# Shaping a minibinder against a periplasmic heavy metal sensor

The target was a periplasmic heavy metal sensor from Candidatus Firestonebacteria, or possibly one domain of it. Its binding site was mostly helical, with hydrophobic side chains lying among charged and polar ones.

Target sequence: MIDKISSSLNLTEEQKKKAVEIKEEILNKNKELRKSESKKDREIEEAFSKQIKNDKFDEKAVNKLLDAKIEGMEEMRRFMIMELKKFHAVLTPEQRIKLSDILKEIGARRGPKMKKETGR

Starting binder, 72 residues: DDDDDDDDSSYERFWDKLFTVLPDVDPEVFNIVTFYSMLEGNGDYHEILEPLEEFLEENGLDDVVEFLFEDD

Structure prediction before any mutation:
Amino acid sequence: MIDKISSSLNLTEEQKKKAVEIKEEILNKNKELRKSESKKDREIEEAFSKQIKNDKFDEKAVNKLLDAKIEGMEEMRRFMIMELKKFHAVLTPEQRIKLSDILKEIGARRGPKMKKETGR
Amino acid sequence: DDDDDDDDSSYERFWDKLFTVLPDVDPEVFNIVTFYSMLEGNGDYHEILEPLEEFLEENGLDDVVEFLFEDD
């Protein structure tokens, strides 16, 4: 519905092209990080299983793998901030205000009070 | 070897689900949703999904909402 501001920024053709580039960068980065994260998840699970079986529990080895997983999550967040900065730079001042309003409008929805149900 | 099956892999995380179903979405909507999710992502991803539901439905993305809210 148009009154729900579904494509509310009214991007120019040049701005749309930049938005596509940003989208592609985000998709590619996520693909790279998820592949690395899946490997880390398997390594953590295997390391934990191995430690339980051994007479000697090496907590430092397990913590090192967990620390690497946390670093990957932080890398994605830093990347997303850089992409937001790019998108912000593409927008006019009026469009930036609208973006802020859209983000607040989404967040102003009621909290998680409803169970997931079909027919919502 | 089985690296090219990323699209076939079942990703349980919010980002993988979102990126699986949004290839056709208007880049503006894609960027808004992902930036919102990043800005609000300090806690439980379920808290992020609920506010997004109506916005996605208003943008004709009911399939995305249904996919994101299927079983954990």

Each mutant was made from the best design so far, called the parent sequence, and compared with it. All structures and effects came from computation, and none was measured by experiment.

## 1. Y11D and F30V

Binder Tyr11 only grazed target Arg34, while Phe30, in the binder's second helix, lay against target Lys23, Ile26 and Leu27. Together, the edits were predicted to be strongly deleterious. The mutant could not be placed reliably on the target. Valine may have been too short to replace the ring, though Y11D could also have contributed.

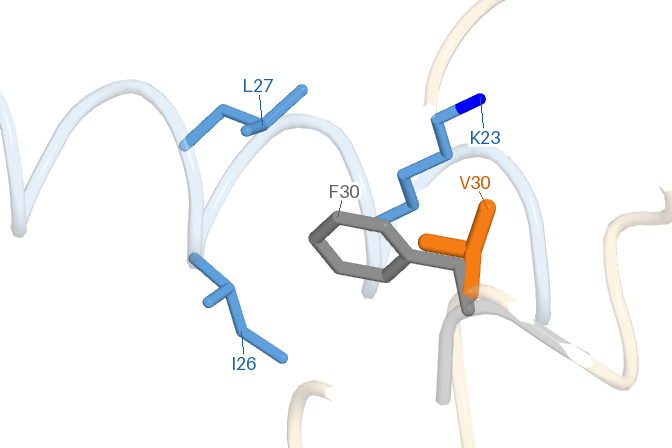
F30V laid onto the parent pose near target Lys23, Ile26 and Leu27, with the old side chain gray, the new one orange and target residues blue. These views use one predicted model apiece and draw its polar contacts as dashes; the text goes by what most predictions agree on, which may be fewer bonds.

## 2. F30Y and M38R

Binder Phe30 covered target Lys23, Ile26 and Leu27, and binder Met38 rested on target Met80 and Ile81. The pair was predicted to diminish binding sharply, and no dependable pose emerged. Adding a hydroxyl or a charge to a largely nonpolar contact can be costly, so either edit could have been responsible.

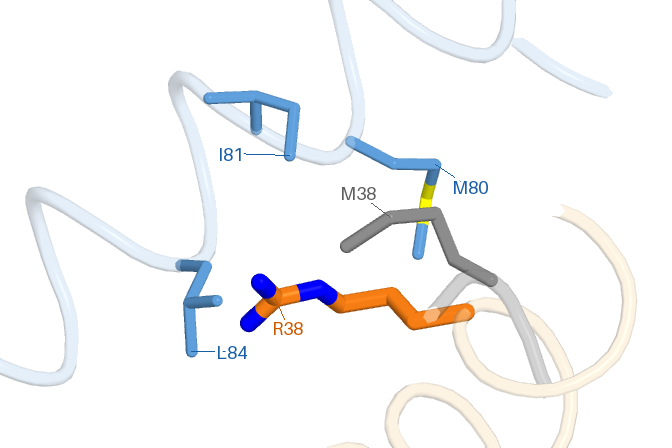
M38R overlaid on the parent pose, beside target Met80, Ile81 and Leu84.

## 3. V25I, I32D and Y36A

The binder's loop residue Val25 made a backbone hydrogen bond to target Lys23. Binder Ile32 touched target Leu99 and Ile102, and binder Tyr36 touched target Leu103, Ile106 and Gly107. The prediction was severely deleterious, with the pose left uncertain. A charge facing hydrophobic residues and the loss of a large ring were both plausible causes.

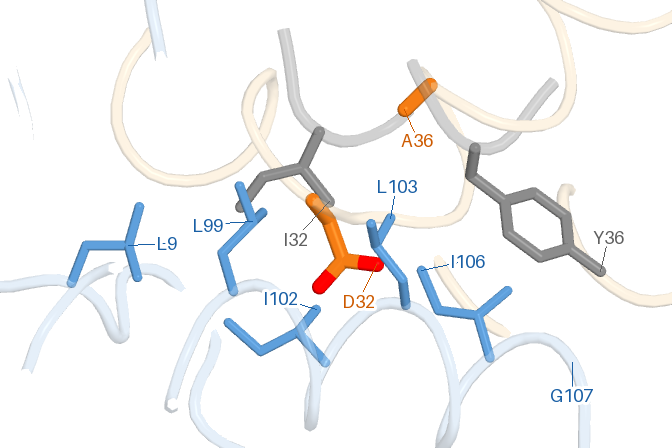
I32D and Y36A superimposed on the parent pose, near target Leu99, Ile102, Leu103 and Ile106.

## 4. F35M and F69K

Phe35, in the binder's second helix, sat against target Met80, Glu83, Leu84 and Phe87, while binder Phe69 had no lasting contact. This mutant was predicted to be neutral and was not kept. Met35 retained target Leu84 and reached Leu99 and Leu103, and Lys69 remained out of contact. A long, flexible hydrophobic chain could apparently substitute for the ring.

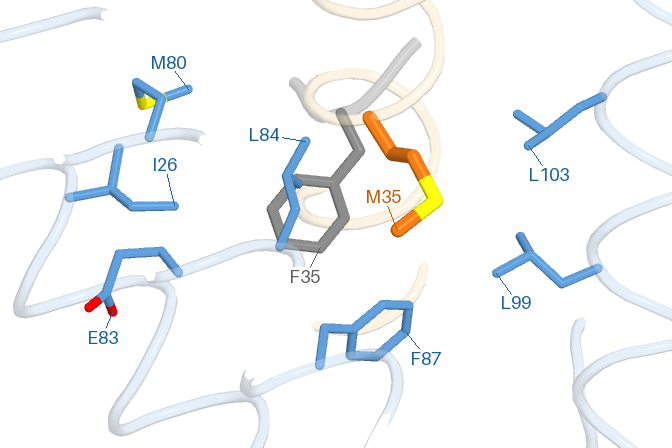
F35M among target Met80, Leu84, Phe87, Leu99 and Leu103.

## 5. Y11D and E47W

Binder Tyr11 brushed target Arg34, and Glu47, in the binder's third helix, had no consistent partner. The edits were predicted to diminish binding, and the mutant's placement was unreliable. The sparse original contacts did not explain this, although both mutants carrying Y11D had lost a clear pose.

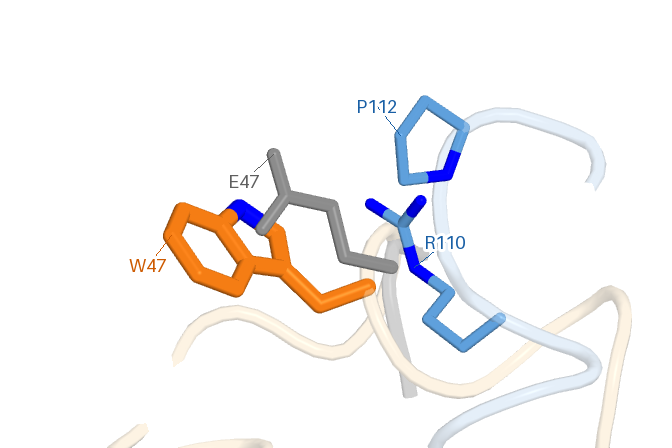
E47W with target Arg110 and Pro112.

## 6. F19L

Phe19, in the binder's first helix, touched target Ile26, Leu27 and Asn30. Leucine here was predicted to be beneficial, and F19L entered the parent sequence. Leu19 kept target Leu27 and Asn30 but gave up Ile26. The smaller side chain may have fitted more comfortably, though the contacts alone did not explain the gain.

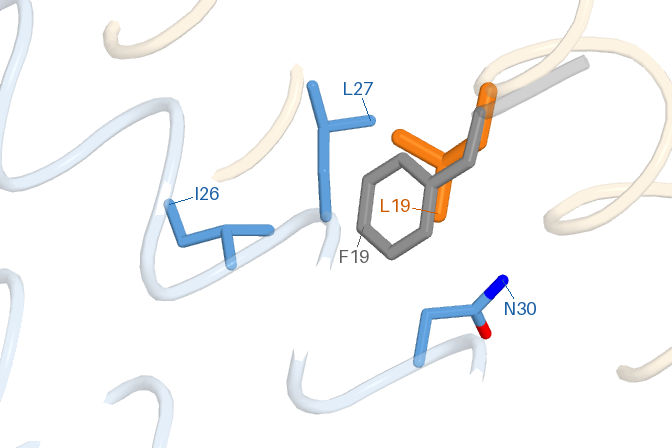
F19L beside target Ile26, Leu27 and Asn30.

## 7. E28I, F35A and E58R

Binder Glu28 lay along target Ser7, Leu9 and Leu11 and hydrogen-bonded to the Leu9 backbone. Binder Phe35 occupied the patch around target Leu84, and binder Glu58 formed a salt bridge with target Arg109. A large drop in binding was predicted.

Ile28 shifted toward target Ser6 and Lys16, losing the hydrogen bond, and Ala35 scarcely reached Leu84. Arg58 paired with target Glu105 instead. That new salt bridge probably could not offset the lost packing and hydrogen bond.

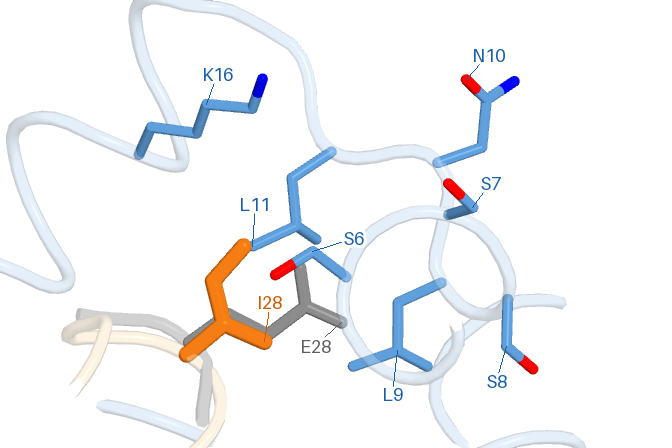
E28I near target Ser6, Ser7, Leu9, Leu11 and Lys16.

## 8. D16N and P51D

Binder Asp16 formed a salt bridge with target Arg34, and Pro51, in the binder's third helix, touched target Ile106, Arg109 and Arg110. The mutant was predicted to boost binding, so both edits were carried forward.

Asn16 exchanged its salt bridge for a hydrogen bond to target Asn30, which binder Trp15 now also bonded. Asp51 stayed against target Ile106 and formed a salt bridge with Arg110. Better polar pairing at either location could have accounted for the gain.

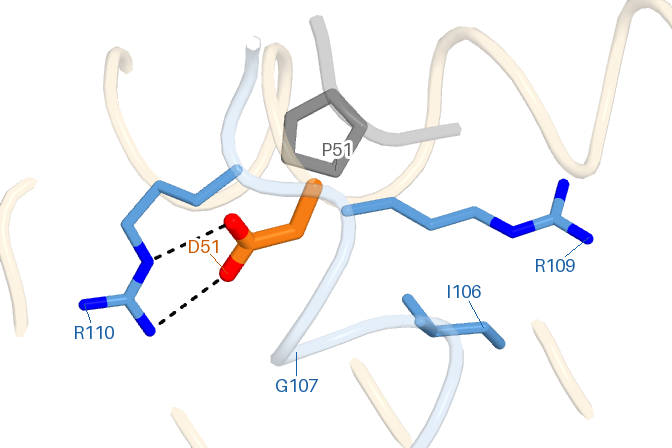
P51D beside target Ile106, Arg109 and Arg110.

## 9. W15K and F55Y

Binder Trp15 hydrogen-bonded to target Asn30 and lay on Met76 and Met80, while binder Phe55 covered target Ile102 and Ile106. These edits were predicted to be highly deleterious, and no trustworthy complex was obtained. Both made a hydrophobic contact more polar, which may have been the problem, but their effects could not be separated.

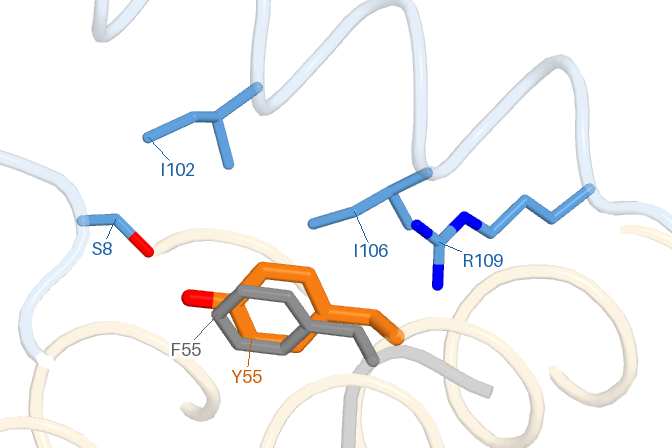
F55Y placed on the parent pose, near target Ile102, Ile106 and Arg109.

## 10. D8M, S9F and P23D

Asp8 and Ser9, early in the binder's first helix, had no steady partners. Binder Pro23 touched target Leu27 and made a backbone hydrogen bond to Lys23. The combination was predicted to be beneficial and became the parent sequence.

Met8 reached target Ile70, and Phe9 met Leu66 and Lys69. Asp23 kept the backbone bond but lost target Leu27. The added hydrophobic contact was a likely source of the gain, even though binder Glu12 now sat near the like-charged target Asp41.

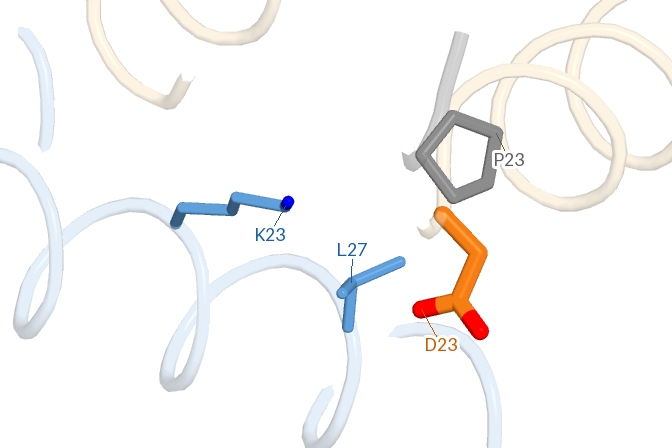
P23D with target Lys23 and Leu27.

## 11. D5L and E12N

Binder Asp5 made no regular contact. Binder Glu12 touched target Met73 and formed a salt bridge with Lys69, but lay close to the acidic Glu37 and Asp41. Predicted binding rose, and the parent sequence took both edits.

Leu5 settled against target Leu66, while Asn12 only skimmed the old neighbours of Glu12. New packing, relief of charge repulsion, or both probably outweighed the lost salt bridge.

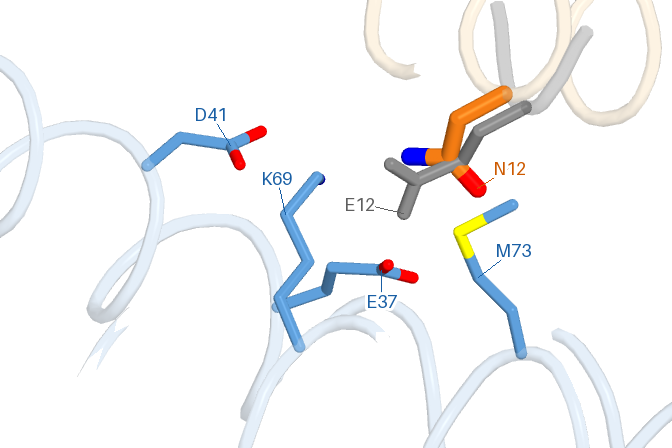
E12N near target Glu37, Asp41, Lys69 and Met73.

## 12. T34V

Thr34, in the binder's second helix, made only light contact with target Ile26 and Met80. This single edit was predicted to diminish binding greatly. Val34 pressed against target Met80, while binder Asn31 lost target Ile22. Valine resembles threonine in shape, so the missing hydroxyl may have mattered, although the contacts did not show how.

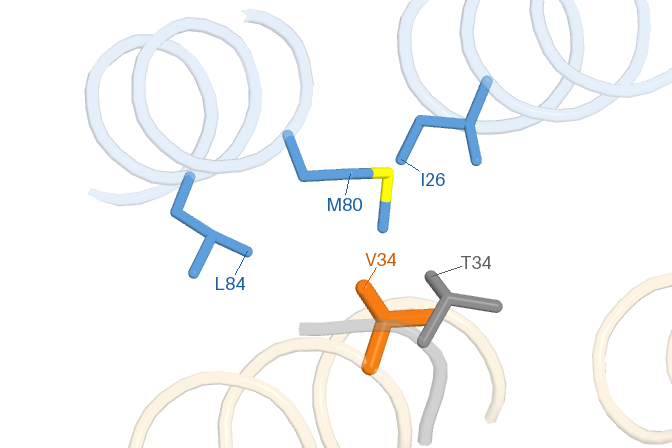
T34V beside target Ile26, Met80 and Leu84.

## 13. N31L and L39E

Binder Asn31 hydrogen-bonded to the backbone of target Ala19 and touched Ile22. Binder Leu39 just reached target Ile81 and Leu84. The predicted effect was neutral, and the parent sequence stood. Leu31 replaced the hydrogen bond with packing against target Ala19, Ile22 and Phe87, while Glu39 grazed Leu103. Binder Ile32 and Phe55 lost target Leu99 and Ile102, respectively, so gains and losses may have cancelled.

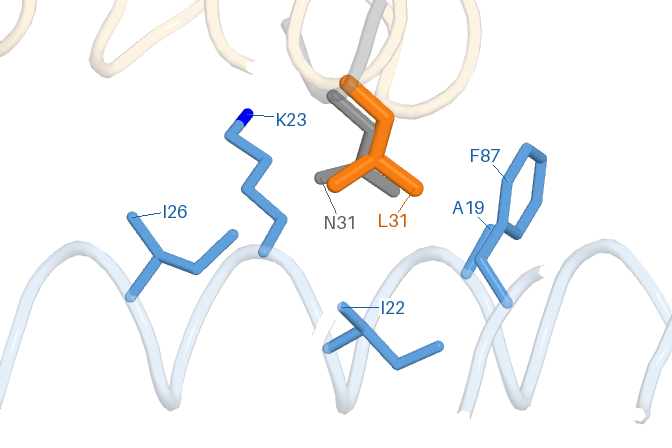
N31L among target Ala19, Ile22 and Phe87.

## 14. T20K

Thr20, in the binder's first helix, hydrogen-bonded to target Arg34. Lysine was predicted to leave binding essentially unchanged and was not adopted. Lys20 found no stable partner, suggesting that the original bond contributed little.

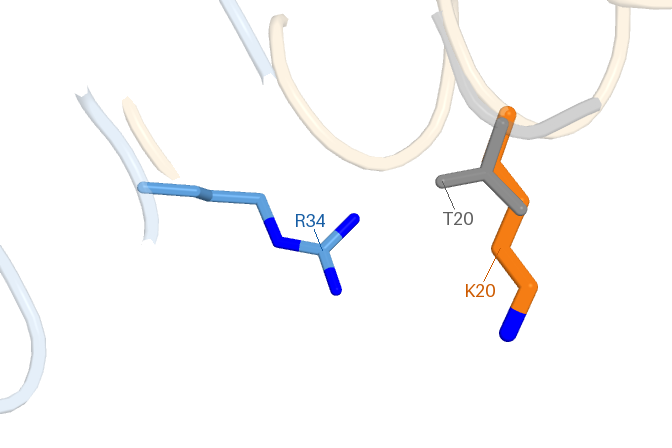
T20K with target Arg34.

## 15. T34I

Binder Thr34 lay at the edge of contact with target Ile26 and Met80. Isoleucine was predicted to be strongly deleterious. Ile34 leaned on target Met80, but binder Trp15 lost target Asn30 and Met76, and binder Asn31 again lost target Ile22. As with valine, a nonpolar side chain here seemed to disturb neighbouring contacts.

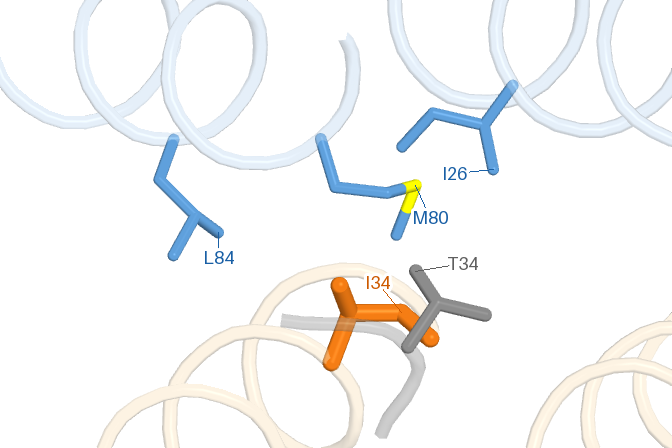
T34I near target Ile26, Met80 and Leu84.

## 16. D23E, N31L and E54P

Binder Asp23 made a backbone hydrogen bond to target Lys23. Binder Asn31 engaged target Ala19 and Ile22, and binder Glu54 lightly touched target Arg109. Overall the mutant was predicted to be neutral, and none of its edits was retained.

Glu23 kept the bond and reached target Leu27, Leu31 again traded its hydrogen bond for packing that included Phe87, and Pro54 rested on Arg109. The losses at target Leu99 and Ile102 recurred, perhaps balancing these additions.

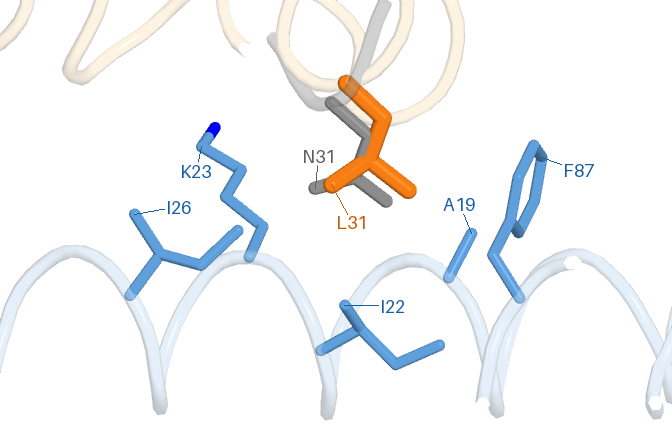
N31L with target Ala19, Ile22, Ile26 and Phe87.

## 17. Y11I, D51S and F55L

Binder Tyr11 had no persistent contact. Binder Asp51 touched target Ile106 and held Arg110 through a salt bridge and a bond to its backbone, and binder Phe55 covered target Ile102 and Ile106. The edits were predicted to diminish binding substantially.

Ile11 remained out of contact. Ser51 bonded to the target Ile106 backbone but lost the salt bridge, and Leu55 exchanged target Ile102 for Ile5. Losing the charge pair or the ring could each have been costly.

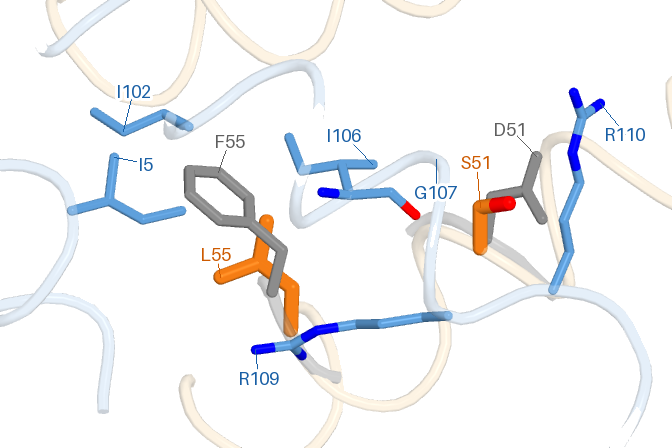
D51S and F55L near target Ile5, Ile102, Ile106 and Arg110.

## 18. D23E and F35T

Binder Asp23 bonded through its backbone to target Lys23, and binder Phe35 contacted target Met80, Glu83, Leu84 and Phe87. This pair was predicted to be deleterious. Glu23 again added target Leu27, while Thr35 reached only Leu84 and Leu103. Since D23E had appeared in a neutral mutant, the small, polar threonine was the likelier cause.

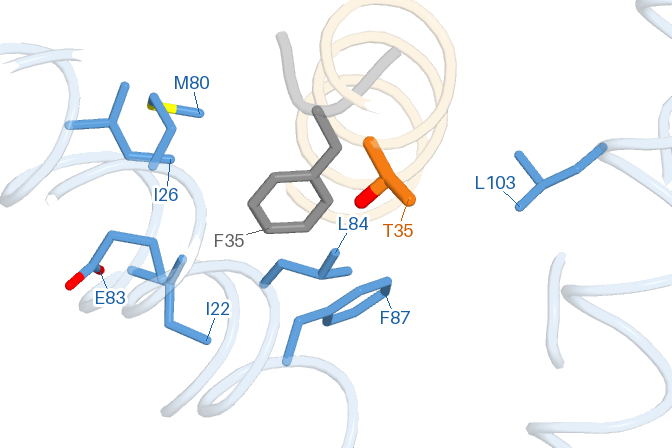
F35T with target Met80, Leu84, Phe87 and Leu103.

## 19. T20K and F35T

Binder Thr20 bonded to target Arg34, and binder Phe35 filled the patch between target Met80 and Phe87. The prediction was for diminished binding. Lys20 lost its bond, and Thr35 touched only target Leu84. T20K alone had been neutral, which pointed to F35T. Threonine, like alanine, probably left empty space that methionine could fill.

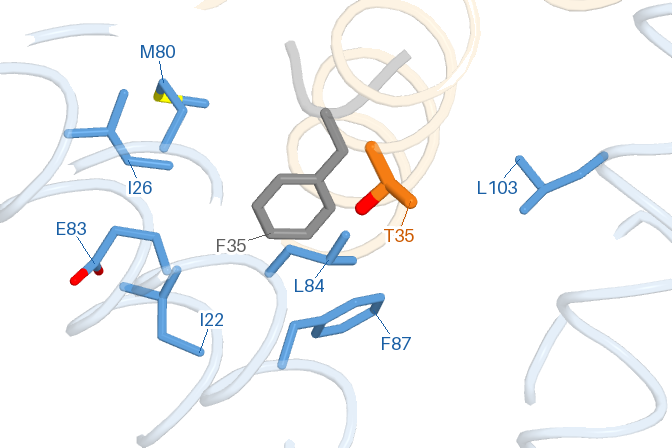
F35T beside target Met80, Glu83, Leu84 and Phe87.

## The final design

The best design was mutant 11, carrying D5L, D8M, S9F, E12N, D16N, F19L, P23D and P51D. It had a confidently modelled interface and was predicted to bind far better than the starting binder.

Final sequence: DDDDLDDMFSYNRFWNKLLTVLDDVDPEVFNIVTFYSMLEGNGDYHEILEDLEEFLEENGLDDVVEFLFEDD

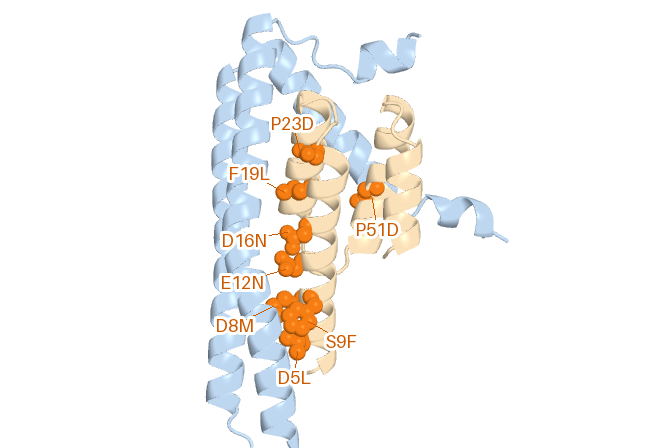
The whole final complex, with the target pale blue, the binder pale orange and side chains that differ from the start as orange spheres.

## What the predictions favored

The predictions favored a hydrophobic core on the binder's second helix: Phe30 against target Ile26 and Leu27, Ile32 and Tyr36 against the stretch from Leu99 to Ile106, and Met38 against Met80. Position 35 needed a large nonpolar side chain, phenylalanine or methionine, near target Leu84. Binder Trp15 and Phe55 flanked this core, and leucine was preferred to phenylalanine at position 19.

At the edges, the favored design had hydrophobic residues at binder positions 5, 8 and 9, facing target Leu66, Lys69 and Ile70. It placed uncharged asparagines at 12 and 16, and Asp51 opposite target Arg110, while Glu28 kept its bond to the target Leu9 backbone. Binder positions 20 and 31 appeared more tolerant.

The changes to avoid were valine or isoleucine in place of binder Thr34 and a small side chain at 35. Shrinking the other core residues, making them more polar, or replacing binder Tyr11 also accompanied weaker predicted binding, though only in combination with other edits.